# Shaping a nanobody against a TrfB repressor domain protein

The starting design is a 114-residue nanobody with no reliably predicted position on its target, a bacterial TrfB transcriptional repressor protein domain-containing protein. Every structure and outcome here reflects a computed view of the interface, not a laboratory measurement.

Target sequence: MSETVKSQKQTRVRCSDEQFLEAVFSSKTYAEVAEKTGQKVASTMARYSRTKKALAAKGVELPEMERKKPNRTVDNVANMAAIVERLKAYHSNT

Starting design: DVQLQESGGGLVQAGGSLRLSCAASGSTSNIFNRGWWRQAPGKEREFVARIYFNGNTELADSVKGRFTISIDSAENTLALQMNRLKPEDTAVYYCFAHSYGRYWGQGTQVTVSS

A model of the two together, with the target as the first chain:
Amino acid sequence: MSETVKSQKQTRVRCSDEQFLEAVFSSKTYAEVAEKTGQKVASTMARYSRTKKALAAKGVELPEMERKKPNRTVDNVANMAAIVERLKAYHSNT
Amino acid sequence: DVQLQESGGGLVQAGGSLRLSCAASGSTSNIFNRGWWRQAPGKEREFVARIYFNGNTELADSVKGRFTISIDSAENTLALQMNRLKPEDTAVYYCFAHSYGRYWGQGTQVTVSS
């Protein structure tokens, strides 16, 4: 028993394939799946991708998840421009 | 559909303990997680504790070390053990279940006197 390695009080148990698939079939987004199962969104996306690929090899499909959120490109560019101006000022004073 | 009924609320002195229960009925085999929220007068409902089907738990920082959440699977009953209660814990406590939809109980009053 490796009691001294680390405190394992909060080690999270992964959800079963059945619970994962039930969450996928009842959800529209990866975030919703993650909230139901208590797993991270990034982990959920990775698991979905692997599971989809494996099942496709057997001719089985999963429901498609909504992947993209609205992109506010105009706001992003304005923000980037402000960052550049700040960096220019900083380096001019160095 | 999931129906939830809380019990175990009441009046308790500060420093005391109380155990809330929530009985679930209906389509209970598909509950992903369940938990407790509370609402004090004039405040927004706030998260207290949650337990997932695989046994993982989450507790609000304000109750860590004092509250424990558990499930009695034999009776399909969610419990909240509340120790070292403070007047700030006074609220209506709502049982919550996240199944295919979200379901709430009617609430049970907990009052902690100083």

Residues are numbered sequentially along each chain, not by an antibody scheme. Replacements are always made in the best binder so far, called the template, and fall in its binding loops, CDR1, CDR2 and CDR3.

## Design 1

Do the predictions advise against Thr57Asp with Ser99Glu?

Result: Yes, predicted binding drops. Two small hydroxyl side chains, in CDR2 and CDR3, become acidic. Neither version has a dependable pose, so contacts cannot explain the decline.

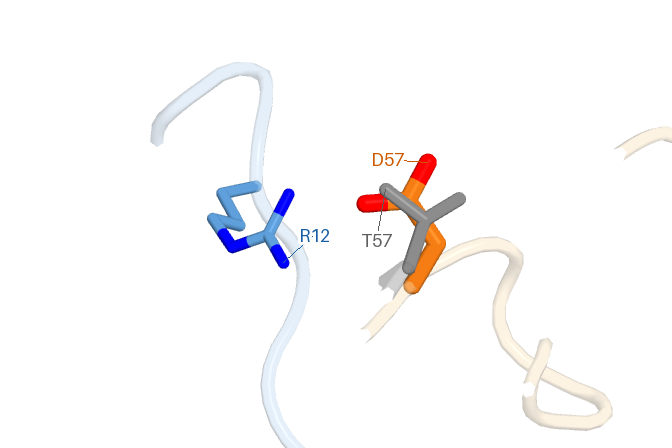
Thr57Asp is shown near target Arg12, with the old side chain gray, the new one orange and the target blue. Each close-up shows one of several predicted models, with close polar atoms joined by dashes; only those that persist from model to model count as bonds in the text.

## Design 2

True or false: Tyr52Trp, Phe53Ser and Asn56Thr together strengthen predicted binding?

Result: False; modelled binding gets weaker. CDR2 enlarges one ring, loses another and trades an amide for a hydroxyl. Its placement stays uncertain, leaving the cause unclear.

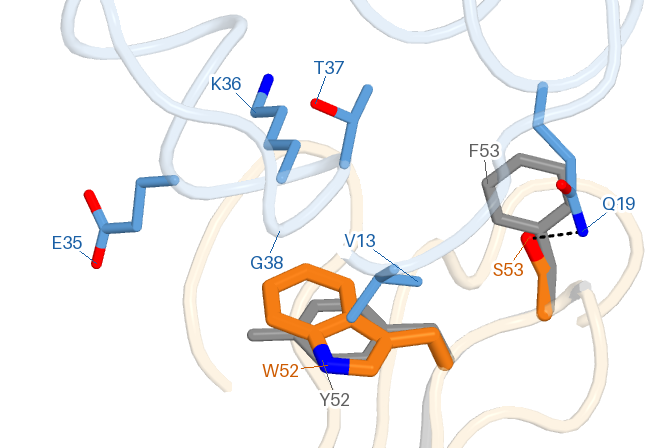
Tyr52Trp and Phe53Ser appear with target Val13, Gln19 and Glu35 to Gly38, the old binder overlaid on the new pose.

## Design 3

In which direction does predicted binding move with Phe32Gly and Asn33Trp?

Result: Downward; computed binding deteriorates. In CDR1, flexible glycine replaces a ring and its small polar neighbor becomes bulky. No trustworthy contacts emerge to show why this hurts.

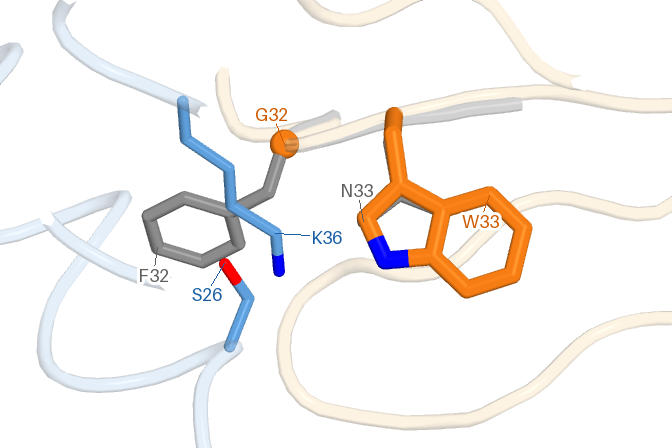
Phe32Gly and Asn33Trp appear with target Ser26 and Lys36, the old binder overlaid on the new pose.

## Design 4

What do Phe53His and Glu58Leu do to predicted binding?

Result: Nothing notable; it holds about steady in the model. CDR2 gains a more polar ring and loses a negative charge without finding a definite site. The starting design remains the template.

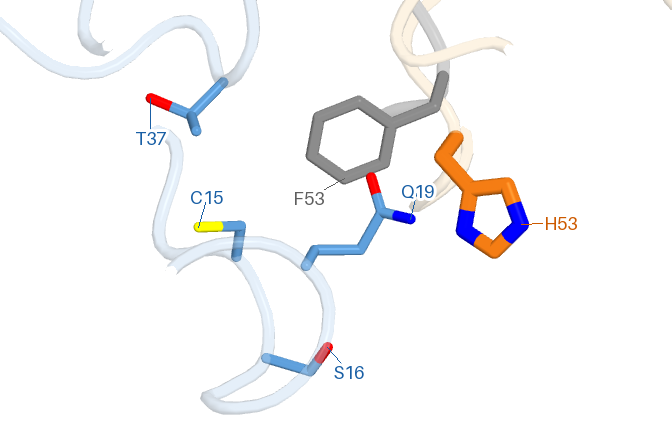
Phe53His is shown with target Cys15, Ser16, Gln19 and Thr37.

## Design 5

Is the design with Asn30Ser, Phe32Trp and Thr57Phe predicted to bind worse than the template?

Result: No, it is predicted to bind better, and it becomes the template. The nanobody now takes a defined position, with its CDR1 Trp32 resting against target helix residues Gln19, Glu22, Ala23, Lys36 and Thr37.

Tryptophan offers a broader surface than phenylalanine for covering alanine and the carbon stretches of long polar side chains, so it may act as an anchor. Binder Ser30 and Phe57 make no consistent contact at this stage, but the gain belongs to the three replacements jointly.

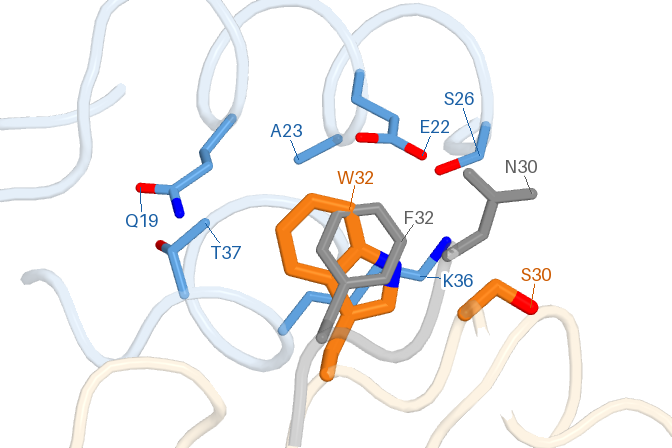
Phe32Trp and Asn30Ser are shown with target Gln19, Glu22, Ala23, Ser26, Lys36 and Thr37.

## Design 6

Would skipping Tyr52Asn with Asn56Glu mean missing a better predicted binder?

Result: No, expected binding declines steeply. The template's Tyr52 lies against target Lys36, Thr37 and Gly38, while its Asn56 touches target Arg12 and hydrogen-bonds to the backbone of target Val13. With both CDR2 residues replaced, the pose becomes uncertain. Asparagine covers less surface than tyrosine, and glutamate lacks the amide's hydrogen-bond donor; either could matter.

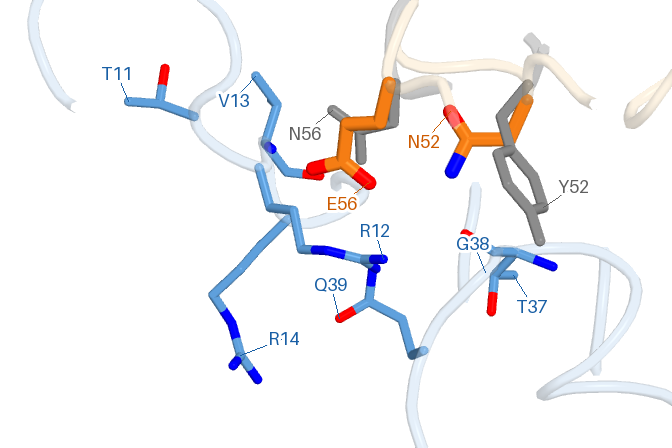
Asn56Glu and Tyr52Asn are overlaid on the template's pose, with target Thr11 to Arg14 and Thr37 to Gln39.

## Design 7

Going by the predictions, should Arg50Tyr with Phe53Asn be avoided?

Result: Yes, modelled binding drops sharply. In the template's CDR2, Arg50 grazes target Glu35, and Phe53 leans on target Cys15 and Gln19. Removing both a positive charge near an acid and a packing ring may explain why the design has no settled position.

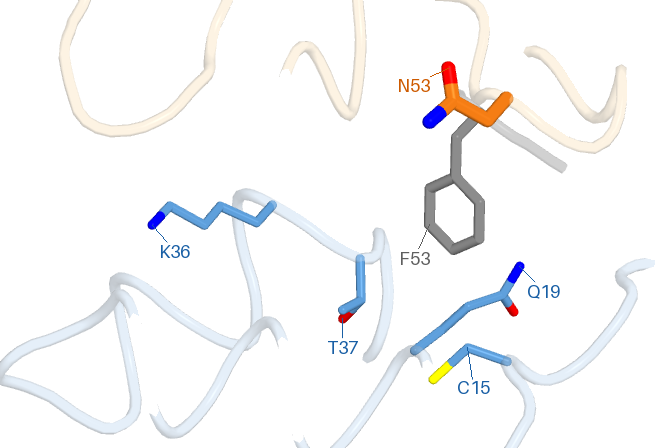
Phe53Asn is overlaid on the template's pose, with target Cys15, Gln19, Lys36 and Thr37.

## Design 8

True or false: Trp32Phe, Asn33Ser and Ser99Ala improve predicted binding?

Result: False; computed binding is much weaker. The binder's Trp32 shrinks, and it gives up Asn33, which hydrogen-bonds to the target backbone at Glu35 and Lys36. Serine may be too short to reach. Binder Ser99 only brushes target Lys36, so the two CDR1 replacements are the likelier reason that no clear pose survives.

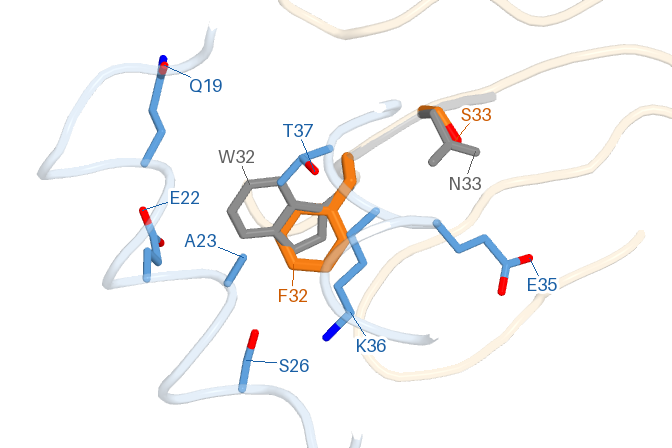
Trp32Phe and Asn33Ser are overlaid on the template's pose, with target residues including Glu22, Ala23, Glu35 and Lys36.

## Design 9

Which way does predicted binding go with Tyr52Arg and Arg102Lys?

Result: Far downward in the model. The binder loses the flat ring covering target Lys36 to Gly38, along with the CDR3 arginine that forms a salt bridge with target Glu35. Lysine keeps that charge but lacks arginine's forked hydrogen-bonding tip, and the new Arg52 might repel target Lys36. The design cannot be placed reliably.

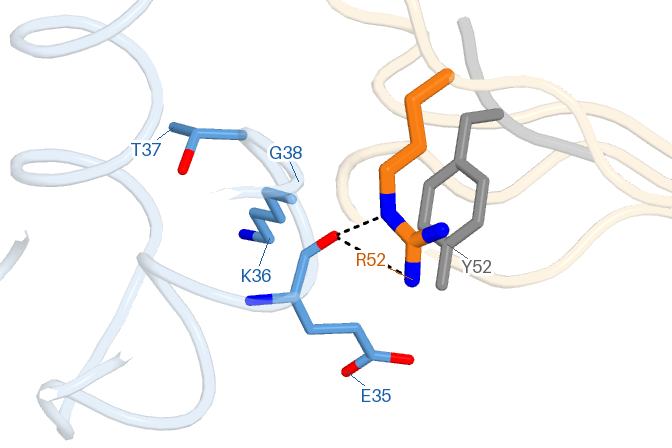
Tyr52Arg is shown with target Glu35, Lys36, Thr37 and Gly38.

## Design 10

What effect do Ser99Ala and Tyr100Gln have on predicted binding?

Result: They strengthen it in the model, and both join the template. In CDR3, Ala99 skims target Lys36 just as serine does, while Gln100 gives up tyrosine's contact with target Ser26 and finds no lasting substitute. These contacts do not explain the gain. Alanine's acceptance here does add to the suspicion that CDR1 is the trouble in design 8.

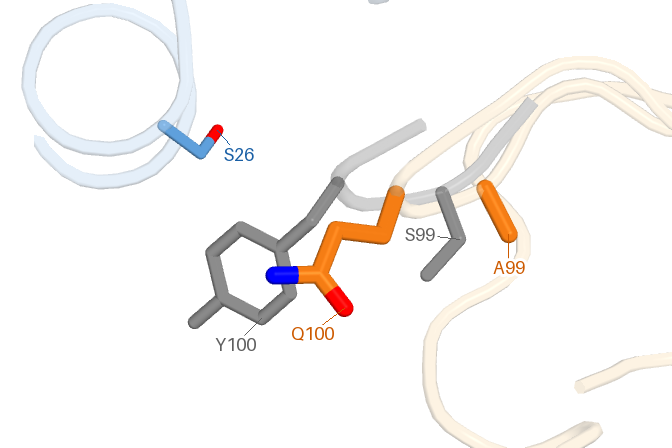
Tyr100Gln and Ser99Ala are shown with target Ser26.

## Design 11

Do Tyr52Thr and Phe57Trp make a worse predicted binder than the template?

Result: Yes, its expected binding is far worse. In the current template, Phe57 lies along target loop residues Gln8, Lys9 and Gln10, with a backbone hydrogen bond to the last. Tryptophan may be too bulky there, while threonine probably cannot cover target Lys36 to Gly38 as binder Tyr52 does. The pose loses definition.

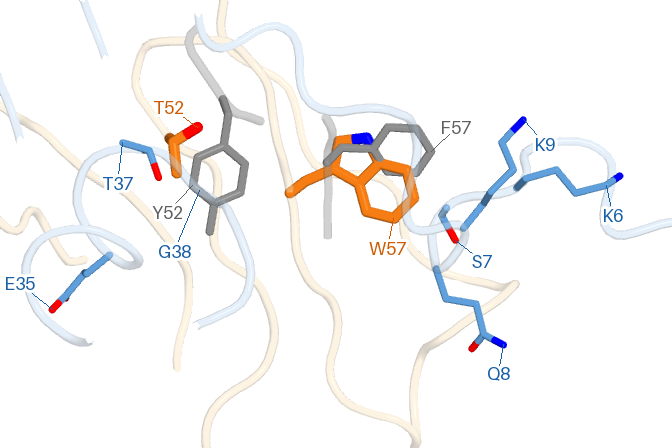
Phe57Trp and Tyr52Thr are shown with target Lys6 to Lys9, Glu35, Thr37 and Gly38.

## Design 12

Would leaving out Tyr52Val with Phe53Met forfeit a better predicted binder?

Result: No, modelled binding falls a long way. The binder rings that meet target Lys36 to Gly38 and Gln19 become aliphatic side chains, and its position is no longer clear. Both newcomers are hydrophobic, suggesting that this pair needs shape as well as oiliness.

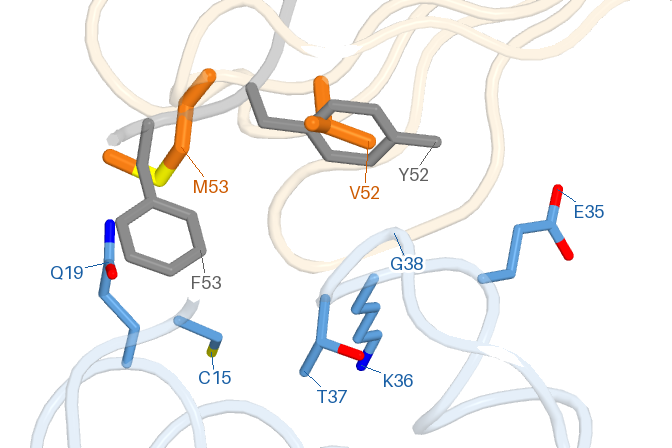
Tyr52Val and Phe53Met are shown with target Cys15, Gln19 and Glu35 to Gly38.

## Design 13

Do the predictions argue against combining Ile31Phe, Trp32Phe and Phe57Thr?

Result: Yes, computed binding drops heavily. Two replacements from design 5 are reversed, removing the tryptophan on the target's helices and the ring along its Gln8 to Gln10 loop. A new ring at binder position 31, where isoleucine has no regular target partner, does not compensate, and no dependable pose remains.

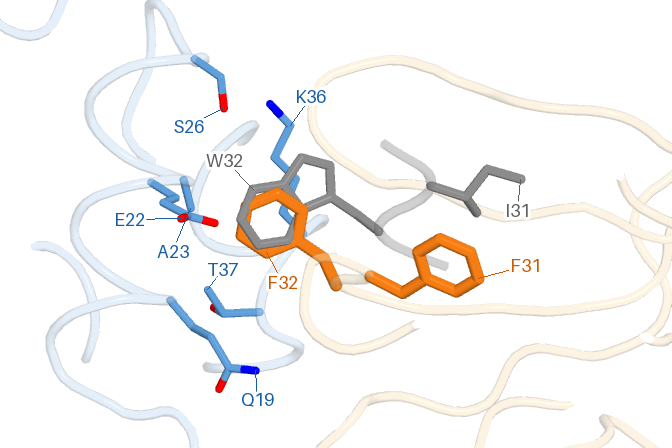
Trp32Phe and Ile31Phe are shown with target Gln19, Glu22, Ala23, Ser26, Lys36 and Thr37.

## Design 14

True or false: Tyr52Leu, Phe53Val and Arg102Leu tighten predicted binding?

Result: False; binding is expected to be far weaker. Both CDR2 rings facing target Gln19 and Lys36 to Gly38 go again, and uncharged Leu102 cannot keep the binder's salt bridge to target Glu35. Any of these losses could account for the uncertain placement.

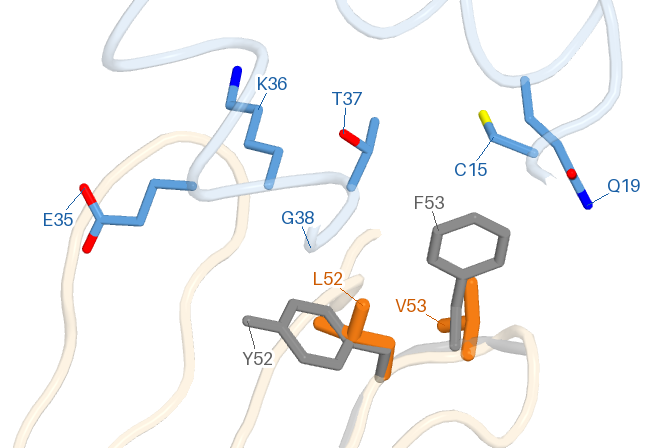
Tyr52Leu and Phe53Val are overlaid on the template's pose, with target Cys15, Gln19 and Glu35 to Gly38.

## Design 15

In which direction do Phe53Leu and Ala99Pro shift predicted binding?

Result: Downward; modelled binding deteriorates greatly. Leucine removes the binder's flat face against target Gln19. Binder Ala99 hardly meets target Lys36, but proline restricts the backbone and could distort CDR3. With no firm pose left, the two effects cannot be separated.

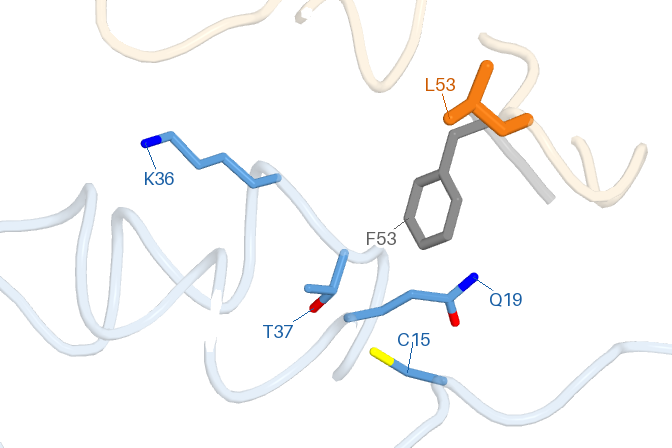
Phe53Leu is overlaid on the template's pose, with target Cys15, Gln19, Lys36 and Thr37.

## Design 16

What happens to predicted binding with Tyr52Arg, Asn56Ser and Phe57Met?

Result: It weakens severely in the model. The template's CDR2 holds target Lys36 to Gly38 through Tyr52, and the target's Gln8 to Val13 stretch through Asn56 and Phe57. Swapping rings for flexible chains and an amide for a shorter hydroxyl plausibly loosens both holds, leaving the pose unresolved.

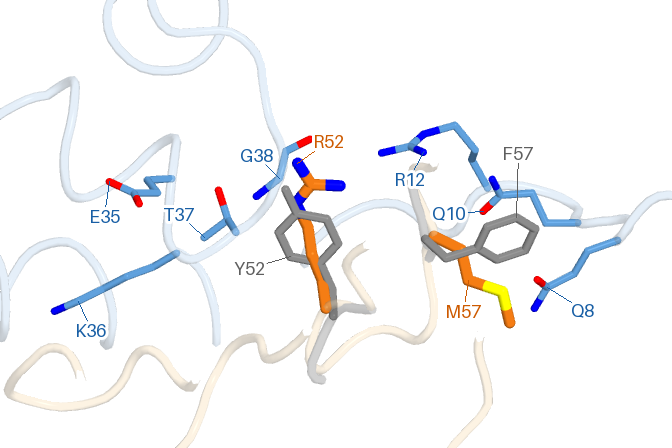
Tyr52Arg and Phe57Met are overlaid on the template's pose, with target Gln8, Gln10, Arg12 and Glu35 to Gly38.

## Design 17

Is the design with Trp32Phe and Phe57Ile expected to bind less well than the template?

Result: Yes, predicted binding is much worse. The nanobody shifts position. Its Phe32 still meets target Glu22, Ala23 and Lys36 but misses Thr37, and its Ile57 keeps none of phenylalanine's hold on target Gln8 to Gln10.

Losses extend to the binder's framework: Thr68 stops touching target Gln8, and Ile69 loses its backbone hydrogen bond to that residue. The ring at binder position 57 may help keep this target loop beside the framework, though the smaller ring at 32 could also drive the shift.

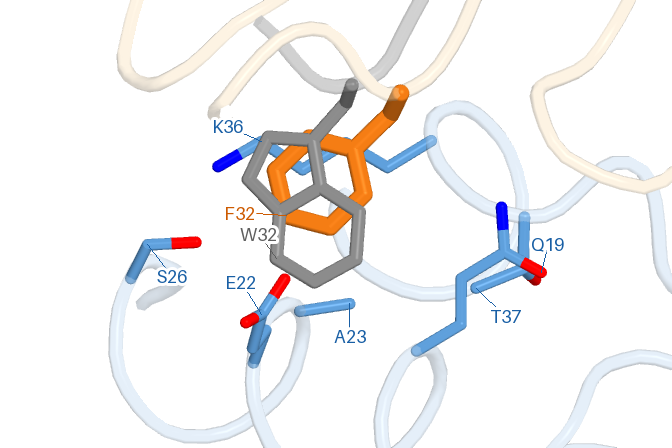
Trp32Phe is shown with target Gln19, Glu22, Ala23, Ser26, Lys36 and Thr37.

## Design 18

Would passing over Tyr52Arg with Phe57Leu mean missing a stronger predicted binder?

Result: No, computed binding declines sharply. The binder loses its rings against target Lys36 to Gly38 and Gln8 to Gln10, and has no convincing pose. Its Trp32 is still present, so that residue apparently cannot hold the interface without support from CDR2.

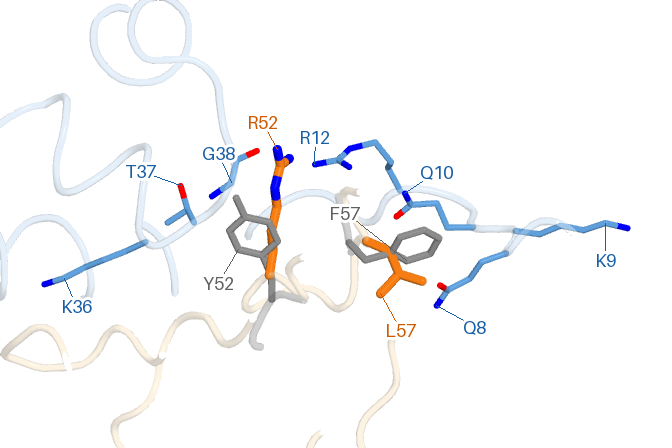
Tyr52Arg and Phe57Leu are overlaid on the template's pose, with target Gln8 to Gln10, Arg12 and Lys36 to Gly38.

## Design 19

Judging by the predictions, should Glu58Asp with His98Leu be avoided?

Result: No, the pair boosts predicted binding and is carried forward. In CDR2, Glu58 has no stable target contact, whereas Asp58 forms a salt bridge with target Arg12. The charge is unchanged, so the shorter side chain presumably positions it better.

In CDR3, Leu98 sits against target Glu35 and Lys36 as histidine does, and may suit their carbon stretches better. Either replacement, or both, could supply the gain.

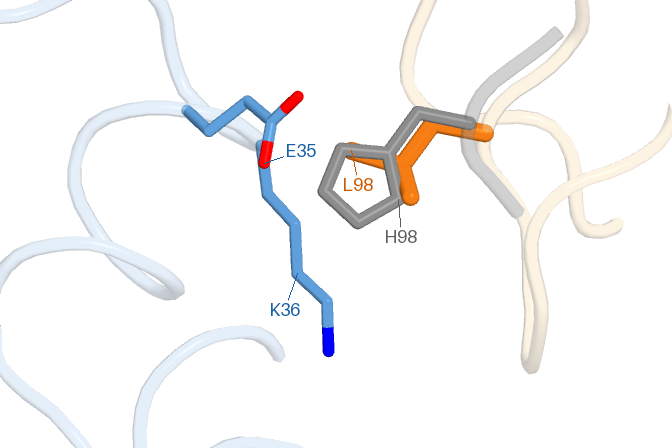
His98Leu is shown with target Glu35 and Lys36.

## The final design

The best design overall is design 19: DVQLQESGGGLVQAGGSLRLSCAASGSTSSIWNRGWWRQAPGKEREFVARIYFNGNFDLADSVKGRFTISIDSAENTLALQMNRLKPEDTAVYYCFALAQGRYWGQGTQVTVSS

It carries Asn30Ser, Phe32Trp, Thr57Phe, Glu58Asp, His98Leu, Ser99Ala and Tyr100Gln. It is predicted to bind far better than the starting design, with moderate confidence in the modelled interface.

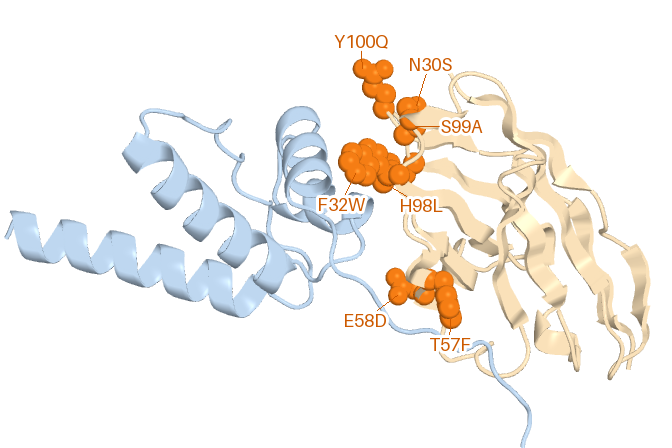
The final complex shows the target in pale blue and the binder in pale orange, with side chains that differ from the start as orange spheres.

## What this target wants from a binder

Because replacements always come in groups here, preferences at single positions are inferences. On the target's helices and the adjoining loop, the predictions favor aromatic binder residues: Trp32 against target Glu22, Ala23 and Lys36, Tyr52 over target Lys36 to Gly38, and Phe53 on target Gln19. The binder's Asn33 adds hydrogen bonds to the target backbone, its Leu98 adds nonpolar packing, and its Arg50 and Arg102 both form salt bridges with target Glu35.

Along the target's Gln8 to Val13 loop, the predictions favor a phenyl ring at binder position 57, an amide at 56 and a short acid at 58 facing target Arg12. Backbone hydrogen bonds join binder Phe57 to target Gln10 and Arg12, while framework Thr68 and Ile69 engage target Gln8.

The predictions disfavor combinations that trade the binder's interface rings for aliphatic, small polar or charged side chains, resize the rings at 32 or 57, or remove its contacting asparagines and arginines. Binder positions 99 and 100 accept alanine and glutamine with little target contact, although proline at 99 is suspect. Above all, the predictions favor well-fitted rings that engage both target regions at once.